User: The target is the DUF6852 domain-containing protein from Saprospiraceae, and the binder is a 66-residue minibinder. How does the starting design sit?
Target sequence: MIQLDQIVAVNSKDTLYKAVASKSNGLILEDLSTGINGFFSGRLYQISPLDSMGLYILGGTMPLKEVYEIFISKEAEIPIPIETATEEEMKLFFQTIIPDYDPYKVKHRDMKKCLRWYHQLKQFSLIKKEENVSE
Starting binder sequence: SISIRAVFILLAAENVADYLREQGISLKELSSKERFEVAEKYFSDNGMSYRPEVIREIVEEVLKLQ

Predicted structure:
């Protein structure tokens, strides 16, 4: 199970935030690592809900939630690189785990962000393997 | 919880509208396909790969602002 509700990225920031409230032309965001709230103006920052994002694939776009569900399902077999992996390691990883990814539209910076966010979502317990609720 | 999608759509639409105004582009004079492509390229050039239905919602908001 992956919980992206209210989770946003801010373009100039490496960490993820939780949207807490709206305010004139912006959002009040909680830094998930510190718990500190701050105002982020939509005029000064690009604030992107992770639920609104995707990865370019050949012929379309895969929702980011689906990308991460694939990561979760295959992590035992294919280790998910950290963002300090080389560009070639990242390309090989994405070619392996999402064979249809668009190598012409997906930039190295996009791969790094995707990997960084995945590991942060795990760190903050926003990615959990669904427990068997029937048993 | 707040509806961050609705707030995000409005903020993103304002940014796209400002960009288009600076470029002299009127979305109402473009086809539906061209509107989508202009908005998608704006976001992808700025490092954001949004889902297609999200881009369509943003375009609809931009049209209200023009």
């Amino acid at each position: 199970m992956i919980q992206l509700d209210q989770i946003v990225a801010v373009n100039s920031k490496d960490t993820l935030y939780k949207a807490v409230a709206s305010k004139s032309n912006g959002l009040i965001l909680e830094d998930l690592s510190t718990g500190i709230n701050g105002f982020f103006s939509g005029r000064l920052y690009q604030i992107s809900p992770l639920d609104s994002m995707g990865l370019y694939i050949l012929g379309g776009t895969m929702p980011l939630k689906e990308v991460y569900e694939i990561f979760i399902s295959k992590e035992a077999e294919i280790p998910i690189p950290i963002e300090t992996a080389t560009e070639e390691e990242m390309k090989l990883f994405f070619q392996t785990i999402i064979p249809d990814y668009d190598p012409y539209k997906v930039k190295h910076r996009d791969m790094k962000k995707c990997l960084r966010w995945y590991h942060q979502l795990k760190q903050f317990s926003l990615i959990k393997k669904e427990e068997n609720v029937s048993e | 919880s707040i509806s961050i999608r609705a707030v995000f759509i409005l903020l993103a639409a304002e940014n796209v509208a400002d960009y288009l105004r600076e470029q002299g582009i009127s979305l109402k004079e473009l086809s539906s396909k061209e509107r989508f492509e202009v908005a998608e390229k704006y976001f992808s050039d700025n490092g954001m790969s949004y889902r297609p239905e999200v881009i369509r919602e943003i375009v609809e908001e931009v049209l209200k602002l023009q």

Advisor: Every verdict here on binding comes from scoring a modelled interface, and the structures are computed too; nothing is measured. The binder's first loop and helix 1 lie along target strand residues Ala19 to Leu27. Ile4, Val7 and Phe8 supply greasy contacts, while Asp18 pairs with target Arg43. A second loop, binder residues 47 to 51, runs beside target residues 46 to 56, with Tyr50 and Arg51 making most of its contacts. This design is the first baseline.

User: Take p.Ile2Leu/p.Ser49Gln, one mutation in each binder loop. What does the prediction say?

Advisor: The modelled interface improves, and this variant becomes the baseline. Ile2 touches target Val20 and Ala21, with a backbone hydrogen bond to Gln6; Leu2 makes its backbone bond to target Ser22 instead. Gln49 keeps Ser49's paired backbone bonds with target Gly54 and its contact with Tyr56. Gln49's longer side chain may cover Tyr56 better, but the two mutations can't be separated.

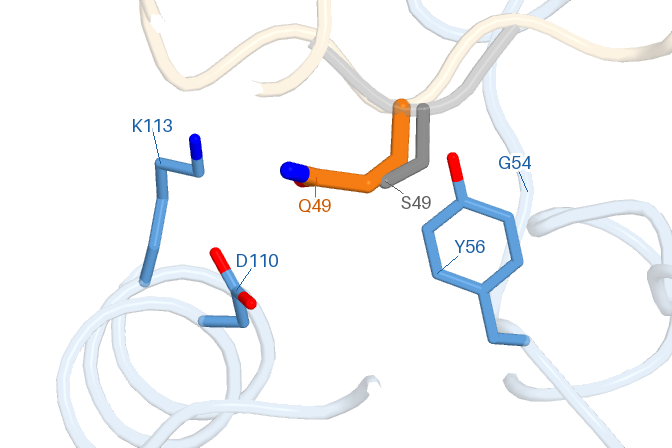
Close-up of p.Ser49Gln, old side chain gray and new one orange, with target residues Gly54, Tyr56, Asp110 and Lys113 in blue. The close-ups each come from a single predicted structure, whose polar contacts are dashed; some don't hold up in repeat predictions, and the text doesn't count them.

User: Next is p.Ser3His/p.Phe8Tyr. Ser3 is in the first loop and Phe8 on helix 1. What happens?

Advisor: This variant comes out far behind in the prediction, so the baseline stays. Ser3 only grazes target Ser22, and His3 has no lasting contact. Phe8 rests on target Pro49 and Ser52; Tyr8 keeps Pro49 but trades Ser52 for Ile47. Leu2 also loses its backbone bond to Ser22. Tyrosine's added hydroxyl may suit this largely greasy contact poorly, though His3 could share the blame.

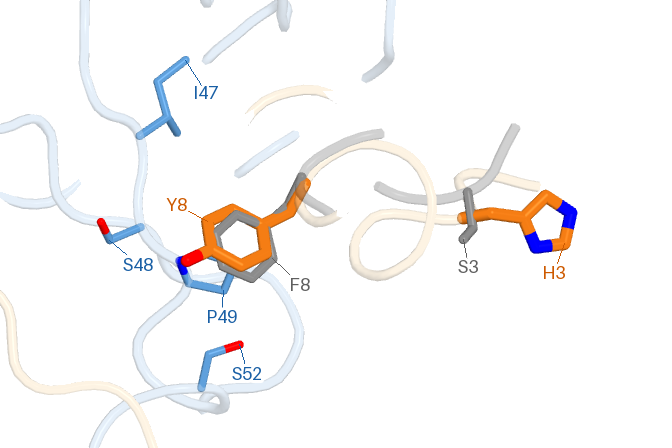
Close-up of p.Phe8Tyr and p.Ser3His with target residues Ile47, Ser48, Pro49 and Ser52.

User: What about p.Leu11Ile/p.Arg51Pro, on helix 1 and in the second loop?

Advisor: The modelled interaction gets much weaker, and the baseline is kept. Arg51's side chain bonds to the backbone of target Asp51, and its own backbone pairs with target Ser52. Pro51 loses both and keeps only packing, against Met53 and Thr61. That probably matters, since proline has no backbone N-H and no polar side chain. Ile11 still reaches target Gly42 but swaps Asn25 for Gly26.

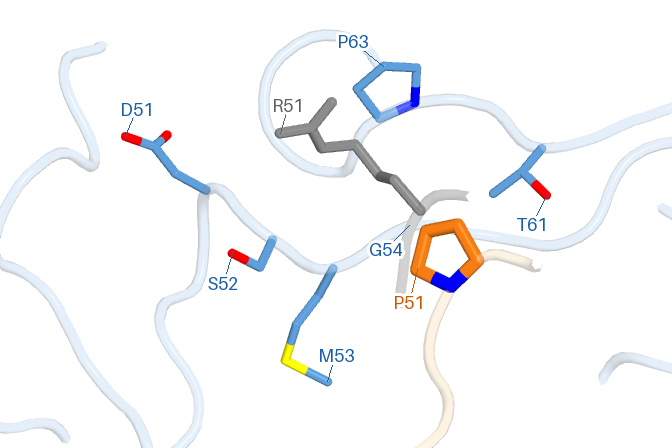
Close-up of p.Arg51Pro near target residues Asp51, Ser52, Met53, Gly54, Thr61 and Pro63.

User: Now four mutations together: p.Leu11Gln/p.Asp45Glu/p.Met48Gln/p.Tyr50Met. How does that variant do?

Advisor: The predicted effect is negative, so nothing carries forward. Tyr50, in the second loop, hydrogen-bonds to target Ser48 and lies against Ser48, Ser52 and Met53. Met50 keeps the last two but loses Ser48, perhaps because it lacks a hydroxyl. Gln48 does gain a bond to Ser48 and contact with Met53. On the helices, Gln11 loses target Asn25, and Glu45 grazes Arg109 just as Asp45 does. The share of each mutation is unknown.

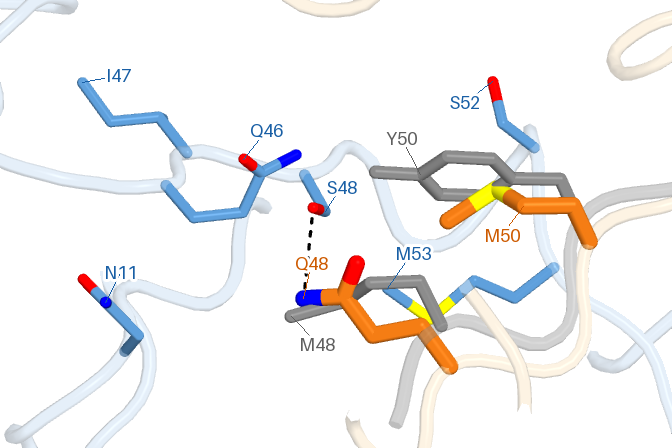
Close-up of p.Tyr50Met and p.Met48Gln with target residues Asn11, Gln46, Ile47, Ser48, Ser52 and Met53.

User: And p.Asn15Tyr/p.Asn46Val/p.Tyr50Asn/p.Arg51Gln, which touches both helices and the second loop?

Advisor: It falls behind the baseline in the prediction, which therefore stands. Some contacts grow: Tyr15 settles on target Gln46, Val46 reaches Asn11, Gln46 and Ser48, and Gln51 keeps all of Arg51's. Asn50 bonds to target Ser48 and Ser52 but gives up Tyr50's packing, as a small polar side chain might. The whole binder also shifts, and the backbone bonds from Leu2 to Ser22 and Gly47 to Lys113 disappear.

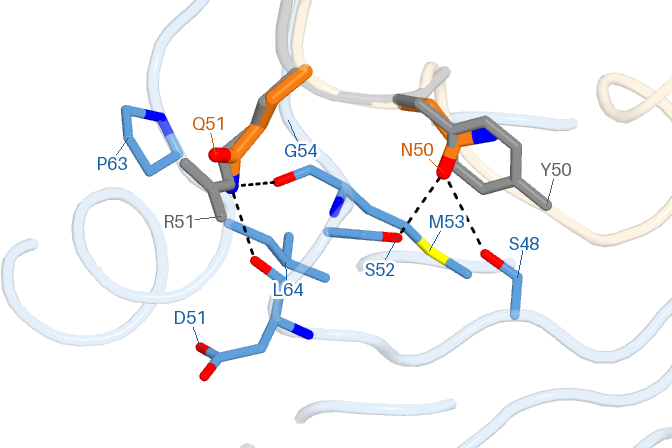
Close-up of p.Arg51Gln and p.Tyr50Asn among target residues Ser48, Asp51, Ser52, Met53, Gly54, Pro63 and Leu64.

User: Suppose two aromatics are trimmed, p.Phe8Ala/p.Phe43Ala, one on helix 1 and one on helix 2. Then what?

Advisor: The modelled interface deteriorates badly, leaving the baseline unchanged. Ala8 still touches target Pro49 but no longer reaches Ser52, and the lost bulk is a likely reason for the drop. At position 43 little changes, since both side chains only graze target Gln46. Asn46 picks up bonds to the target, yet Leu2 and Gly47 lose their backbone bonds to Ser22 and Lys113.

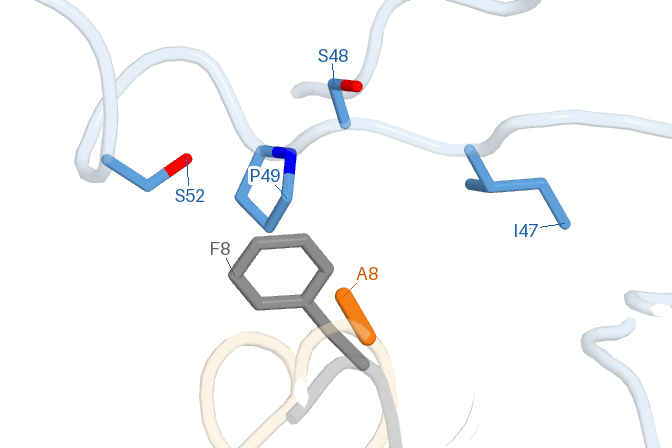
Close-up of p.Phe8Ala with target residues Ile47, Ser48, Pro49 and Ser52.

User: Try p.Gly47Glu/p.Tyr50Ser, both in the second loop. Is there an effect?

Advisor: A large negative one is predicted, and the baseline holds. Gly47 gives a backbone hydrogen bond to target Lys113; Glu47 loses it and merely brushes Asn11, Gln46 and Ser48. Ser50 drops Tyr50's bond to target Ser48 and only grazes Ser52 and Met53, probably because it is so much smaller. Both sites lose contact, so the damage can't be assigned to one.

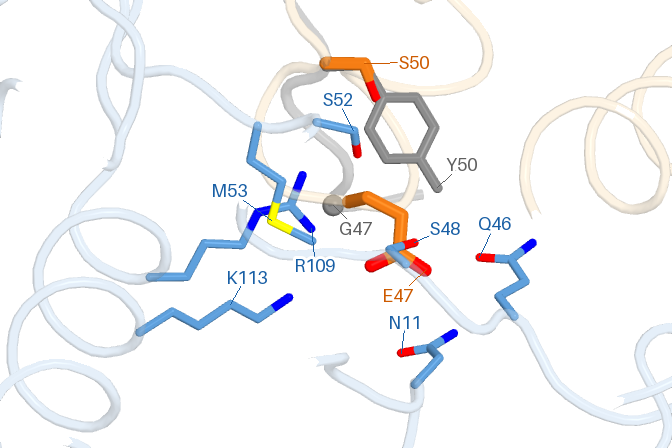
Close-up of p.Tyr50Ser and p.Gly47Glu with target residues Asn11, Gln46, Ser48, Ser52, Met53, Arg109 and Lys113.

User: And p.Phe43Arg/p.Tyr50Val, on helix 2 and in the second loop?

Advisor: This variant ends up far behind in the prediction, with the baseline retained. Val50 rests on target Ser52 alone, without Tyr50's bond to Ser48 or its contact with Met53. Valine is smaller and has no polar group, which plausibly explains part of the loss. Arg43 also gives up Phe43's light touch on target Gln46, so the cause remains shared.

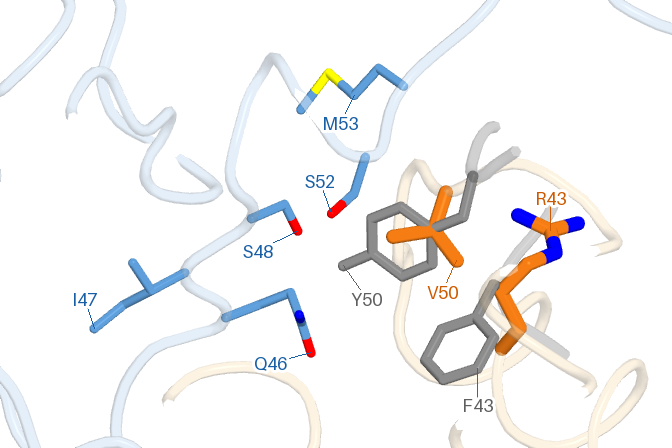
Close-up of p.Tyr50Val and p.Phe43Arg beside target residues Gln46, Ile47, Ser48, Ser52 and Met53.

User: Back on helix 1, what does p.Val7Gln/p.Ala12Ser do?

Advisor: It comes out ahead in the prediction and becomes the new baseline. Gln7 keeps Val7's packing on target Ser22 and Leu27, and its side chain adds hydrogen bonds to the backbone of Lys23 and Gly26. Ser12 bonds to target Gln46, where Ala12 has no contact. The added polar groups are a reasonable explanation, though the two mutations are untested apart.

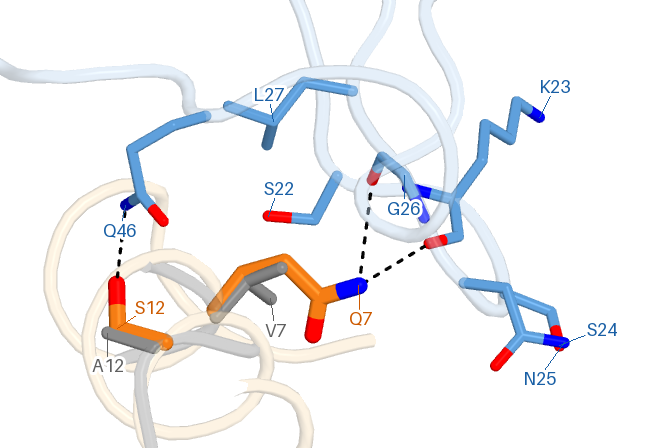
Close-up of p.Val7Gln and p.Ala12Ser with target residues Ser22, Lys23, Ser24, Asn25, Gly26, Leu27 and Gln46.

User: From that baseline, how does p.Arg5Tyr/p.Leu11Asp fare, again on helix 1?

Advisor: The modelled interaction gets weaker, so both mutations are dropped. Arg5 has no steady contact, and Tyr5 only brushes target Ser52. Leu11 sits on target Asn25, Gly26 and Gly42, whereas Asp11 keeps Gly42 alone. Leu2 and Ser3 also lose their backbone bonds to target Ser22. The contacts don't show which mutation is responsible.

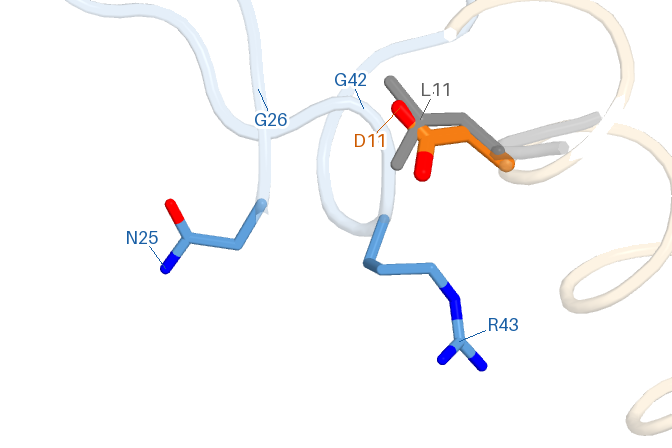
Close-up of p.Leu11Asp with target residues Asn25, Gly26, Gly42 and Arg43.

User: What of p.Ile4Ala/p.Phe8Tyr/p.Phe43Tyr/p.Gln49Glu, spread over both helices and the second loop?

Advisor: The predicted effect is strongly negative, and the baseline remains. The model no longer places the binder reliably, so the new contacts can't be read. In the baseline, Ile4 rests on target Ala19 and Ala21, Phe8 on Pro49 and Ser52, and Phe43 on Gln46, while Gln49 bonds to Asp110. Glu49 would bring negative charge towards that aspartate, one possible problem among four mutations.

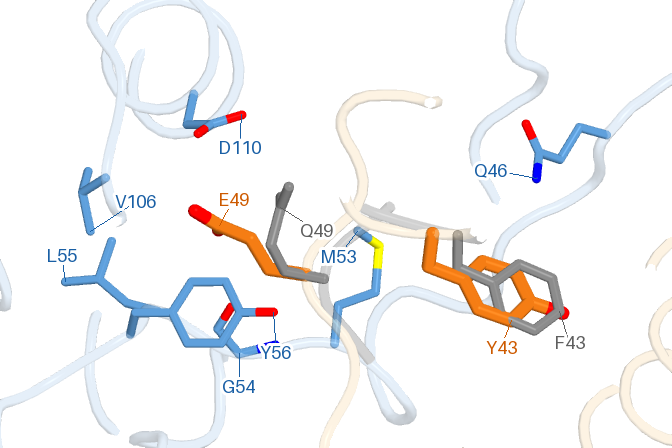
Close-up of p.Gln49Glu and p.Phe43Tyr with target residues Gln46, Met53, Gly54, Leu55, Tyr56, Val106 and Asp110.

User: Does p.Phe8Met/p.Gly47Asp, on helix 1 and in the second loop, change the picture?

Advisor: The modelled interface deteriorates sharply, and the baseline is unaltered. Met8 stays on target Pro49 but loses Ser52. Asp47 keeps the backbone bond to target Lys113 and gains a salt bridge with Arg109, yet it also sits near Asp110. That like-charge repulsion may offset the new bridge, although the change at Phe8 could matter as much.

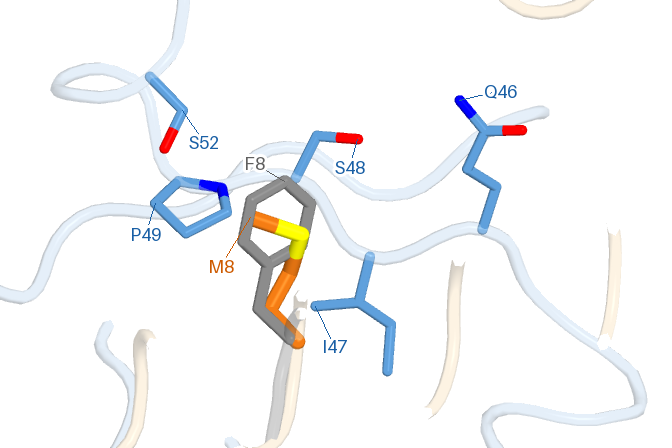
Close-up of p.Phe8Met with target residues Gln46, Ile47, Ser48, Pro49 and Ser52.

User: How about p.Leu11Asp/p.Met48Val, on helix 1 and in the second loop?

Advisor: The prediction is essentially level, so the baseline stays as it is. Asp11 keeps target Asn25 and Gly42, and its side chain bonds to the backbone of Gly26. Val48 rests on target Gln46 just as Met48 does. Nearby, Glu14 and Asn15 gain contacts with target Arg43, but Gln7 loses its bonds to Lys23 and Gly26. These gains and losses may roughly cancel.

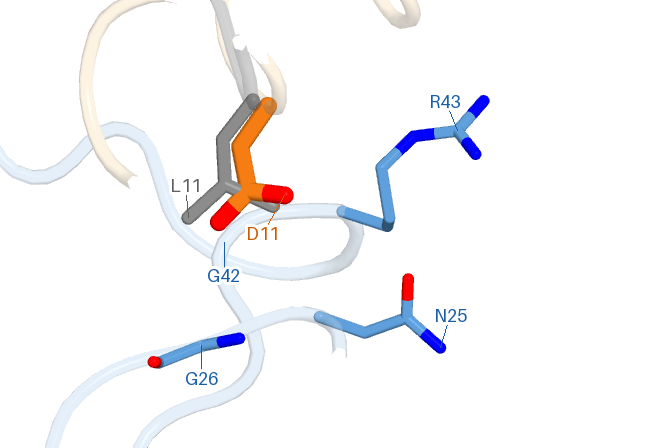
Close-up of p.Leu11Asp near target residues Asn25, Gly26, Gly42 and Arg43.

User: Consider p.Leu11Ile/p.Ser12Gly/p.Gln49Gly/p.Tyr50Arg, two mutations on helix 1 and two in the second loop.

Advisor: That variant comes out behind, and none of it is kept. Ile11 still packs well, on target Gly26, Leu27 and Gly42. Gly12 loses Ser12's bond to target Gln46. Gly49 keeps the backbone pairing with Gly54 but, having no side chain, loses Tyr56 and Asp110, a likely cost. Arg50 still bonds to target Ser48 but no longer to Gln46. No single mutation can be blamed.

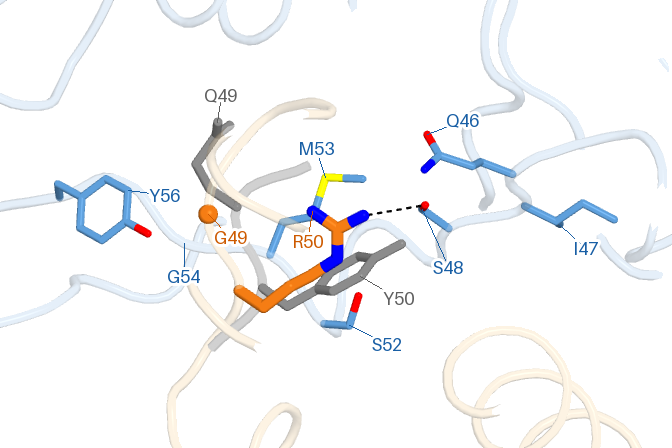
Close-up of p.Tyr50Arg and p.Gln49Gly with target residues Gln46, Ile47, Ser48, Ser52, Met53, Gly54 and Tyr56.

User: And p.Leu11Asp/p.Gln49Ile/p.Arg51Leu/p.Arg56Asp, which spans helix 1, the second loop and helix 3?

Advisor: The modelled interaction gets stronger, and all four mutations enter the baseline. Asp11 bonds to the backbone of target Gly26, while Glu14 and Asn15 now engage Arg43. Ile49 covers target Gly54 and Tyr56, giving up Gln49's bond to Asp110. Leu51 keeps the backbone pairing with target Ser52 and the packing on Ser52, Met53 and Pro63, without Arg51's bond to Asp51. Greasy side chains probably suit this patch. Position 56 touches nothing before or after.

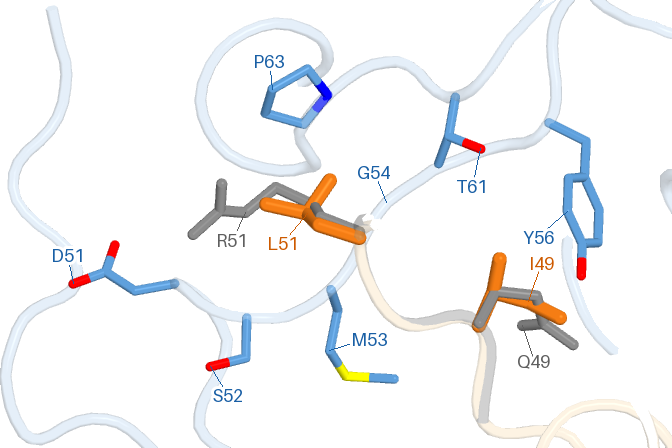
Close-up of p.Arg51Leu and p.Gln49Ile with target residues Asp51, Ser52, Met53, Gly54, Tyr56, Thr61 and Pro63.

User: Then p.Glu14Leu/p.Leu51Phe, on helix 1 and in the second loop?

Advisor: The predicted effect is negative, so the baseline is untouched. Leu14 still lies on target Arg43 but, being uncharged, can't keep Glu14's salt bridge, which may explain the drop. Phe51 holds all of Leu51's contacts and adds target Asp51. Elsewhere, Phe8 loses Ser52 and Pro52 loses Thr61, so the larger ring may carry a cost too.

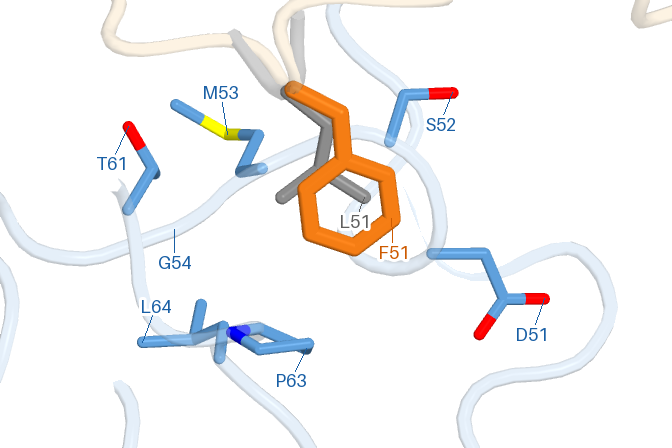
Close-up of p.Leu51Phe with target residues Asp51, Ser52, Met53, Gly54, Thr61, Pro63 and Leu64.

User: Which design is best overall, and what does this target want from a binder?

Advisor: The best is the variant that brings in Asp11, Ile49, Leu51 and Asp56, on top of Leu2, Gln49's replacement site, Gln7 and Ser12. Its modelled interface is far better than the starting design's.
Final binder sequence: SLSIRAQFILDSAENVADYLREQGISLKELSSKERFEVAEKYFSDNGMIYLPEVIDEIVEEVLKLQ

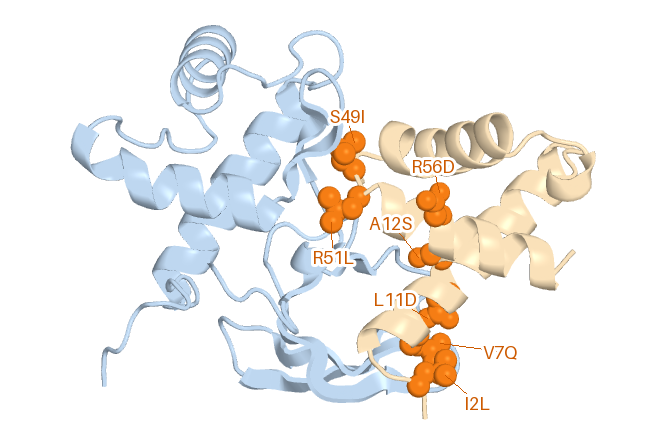
The whole final complex, target pale blue and binder pale orange, with the side chains that differ from the start as orange spheres.

User: So what should a designer take from it?

Advisor: The predictions favor a greasy core with polar contacts around it. Keep Phe8 against target Pro49 and Ser52: every variant with Tyr, Ala or Met there falls far behind, though always alongside other mutations. Keep Ile4 on the alanines of the target strand; its one replacement, by Ala, comes in a failing group of four.

In the second loop, Tyr50 combines packing on target Met53 with a hydrogen bond to Ser48. Met, Asn, Ser, Val and Arg all appear there in weaker variants, never alone. Gly47 looks best left as it is, since Glu and Asp both come with large predicted losses. Position 49 favors a side chain that covers target Tyr56, such as Ile or Gln, over Gly or an acid near Asp110. Position 51 favors Leu; avoid Pro, which loses the backbone pairing with target Ser52.

On helix 1, Gln7 and Ser12 offer useful polar contacts, and acids at 14 and 18 suit target Arg43. Asp11 is less certain: it appears in a weaker, a level and a stronger variant, so its value seems to depend on its partners.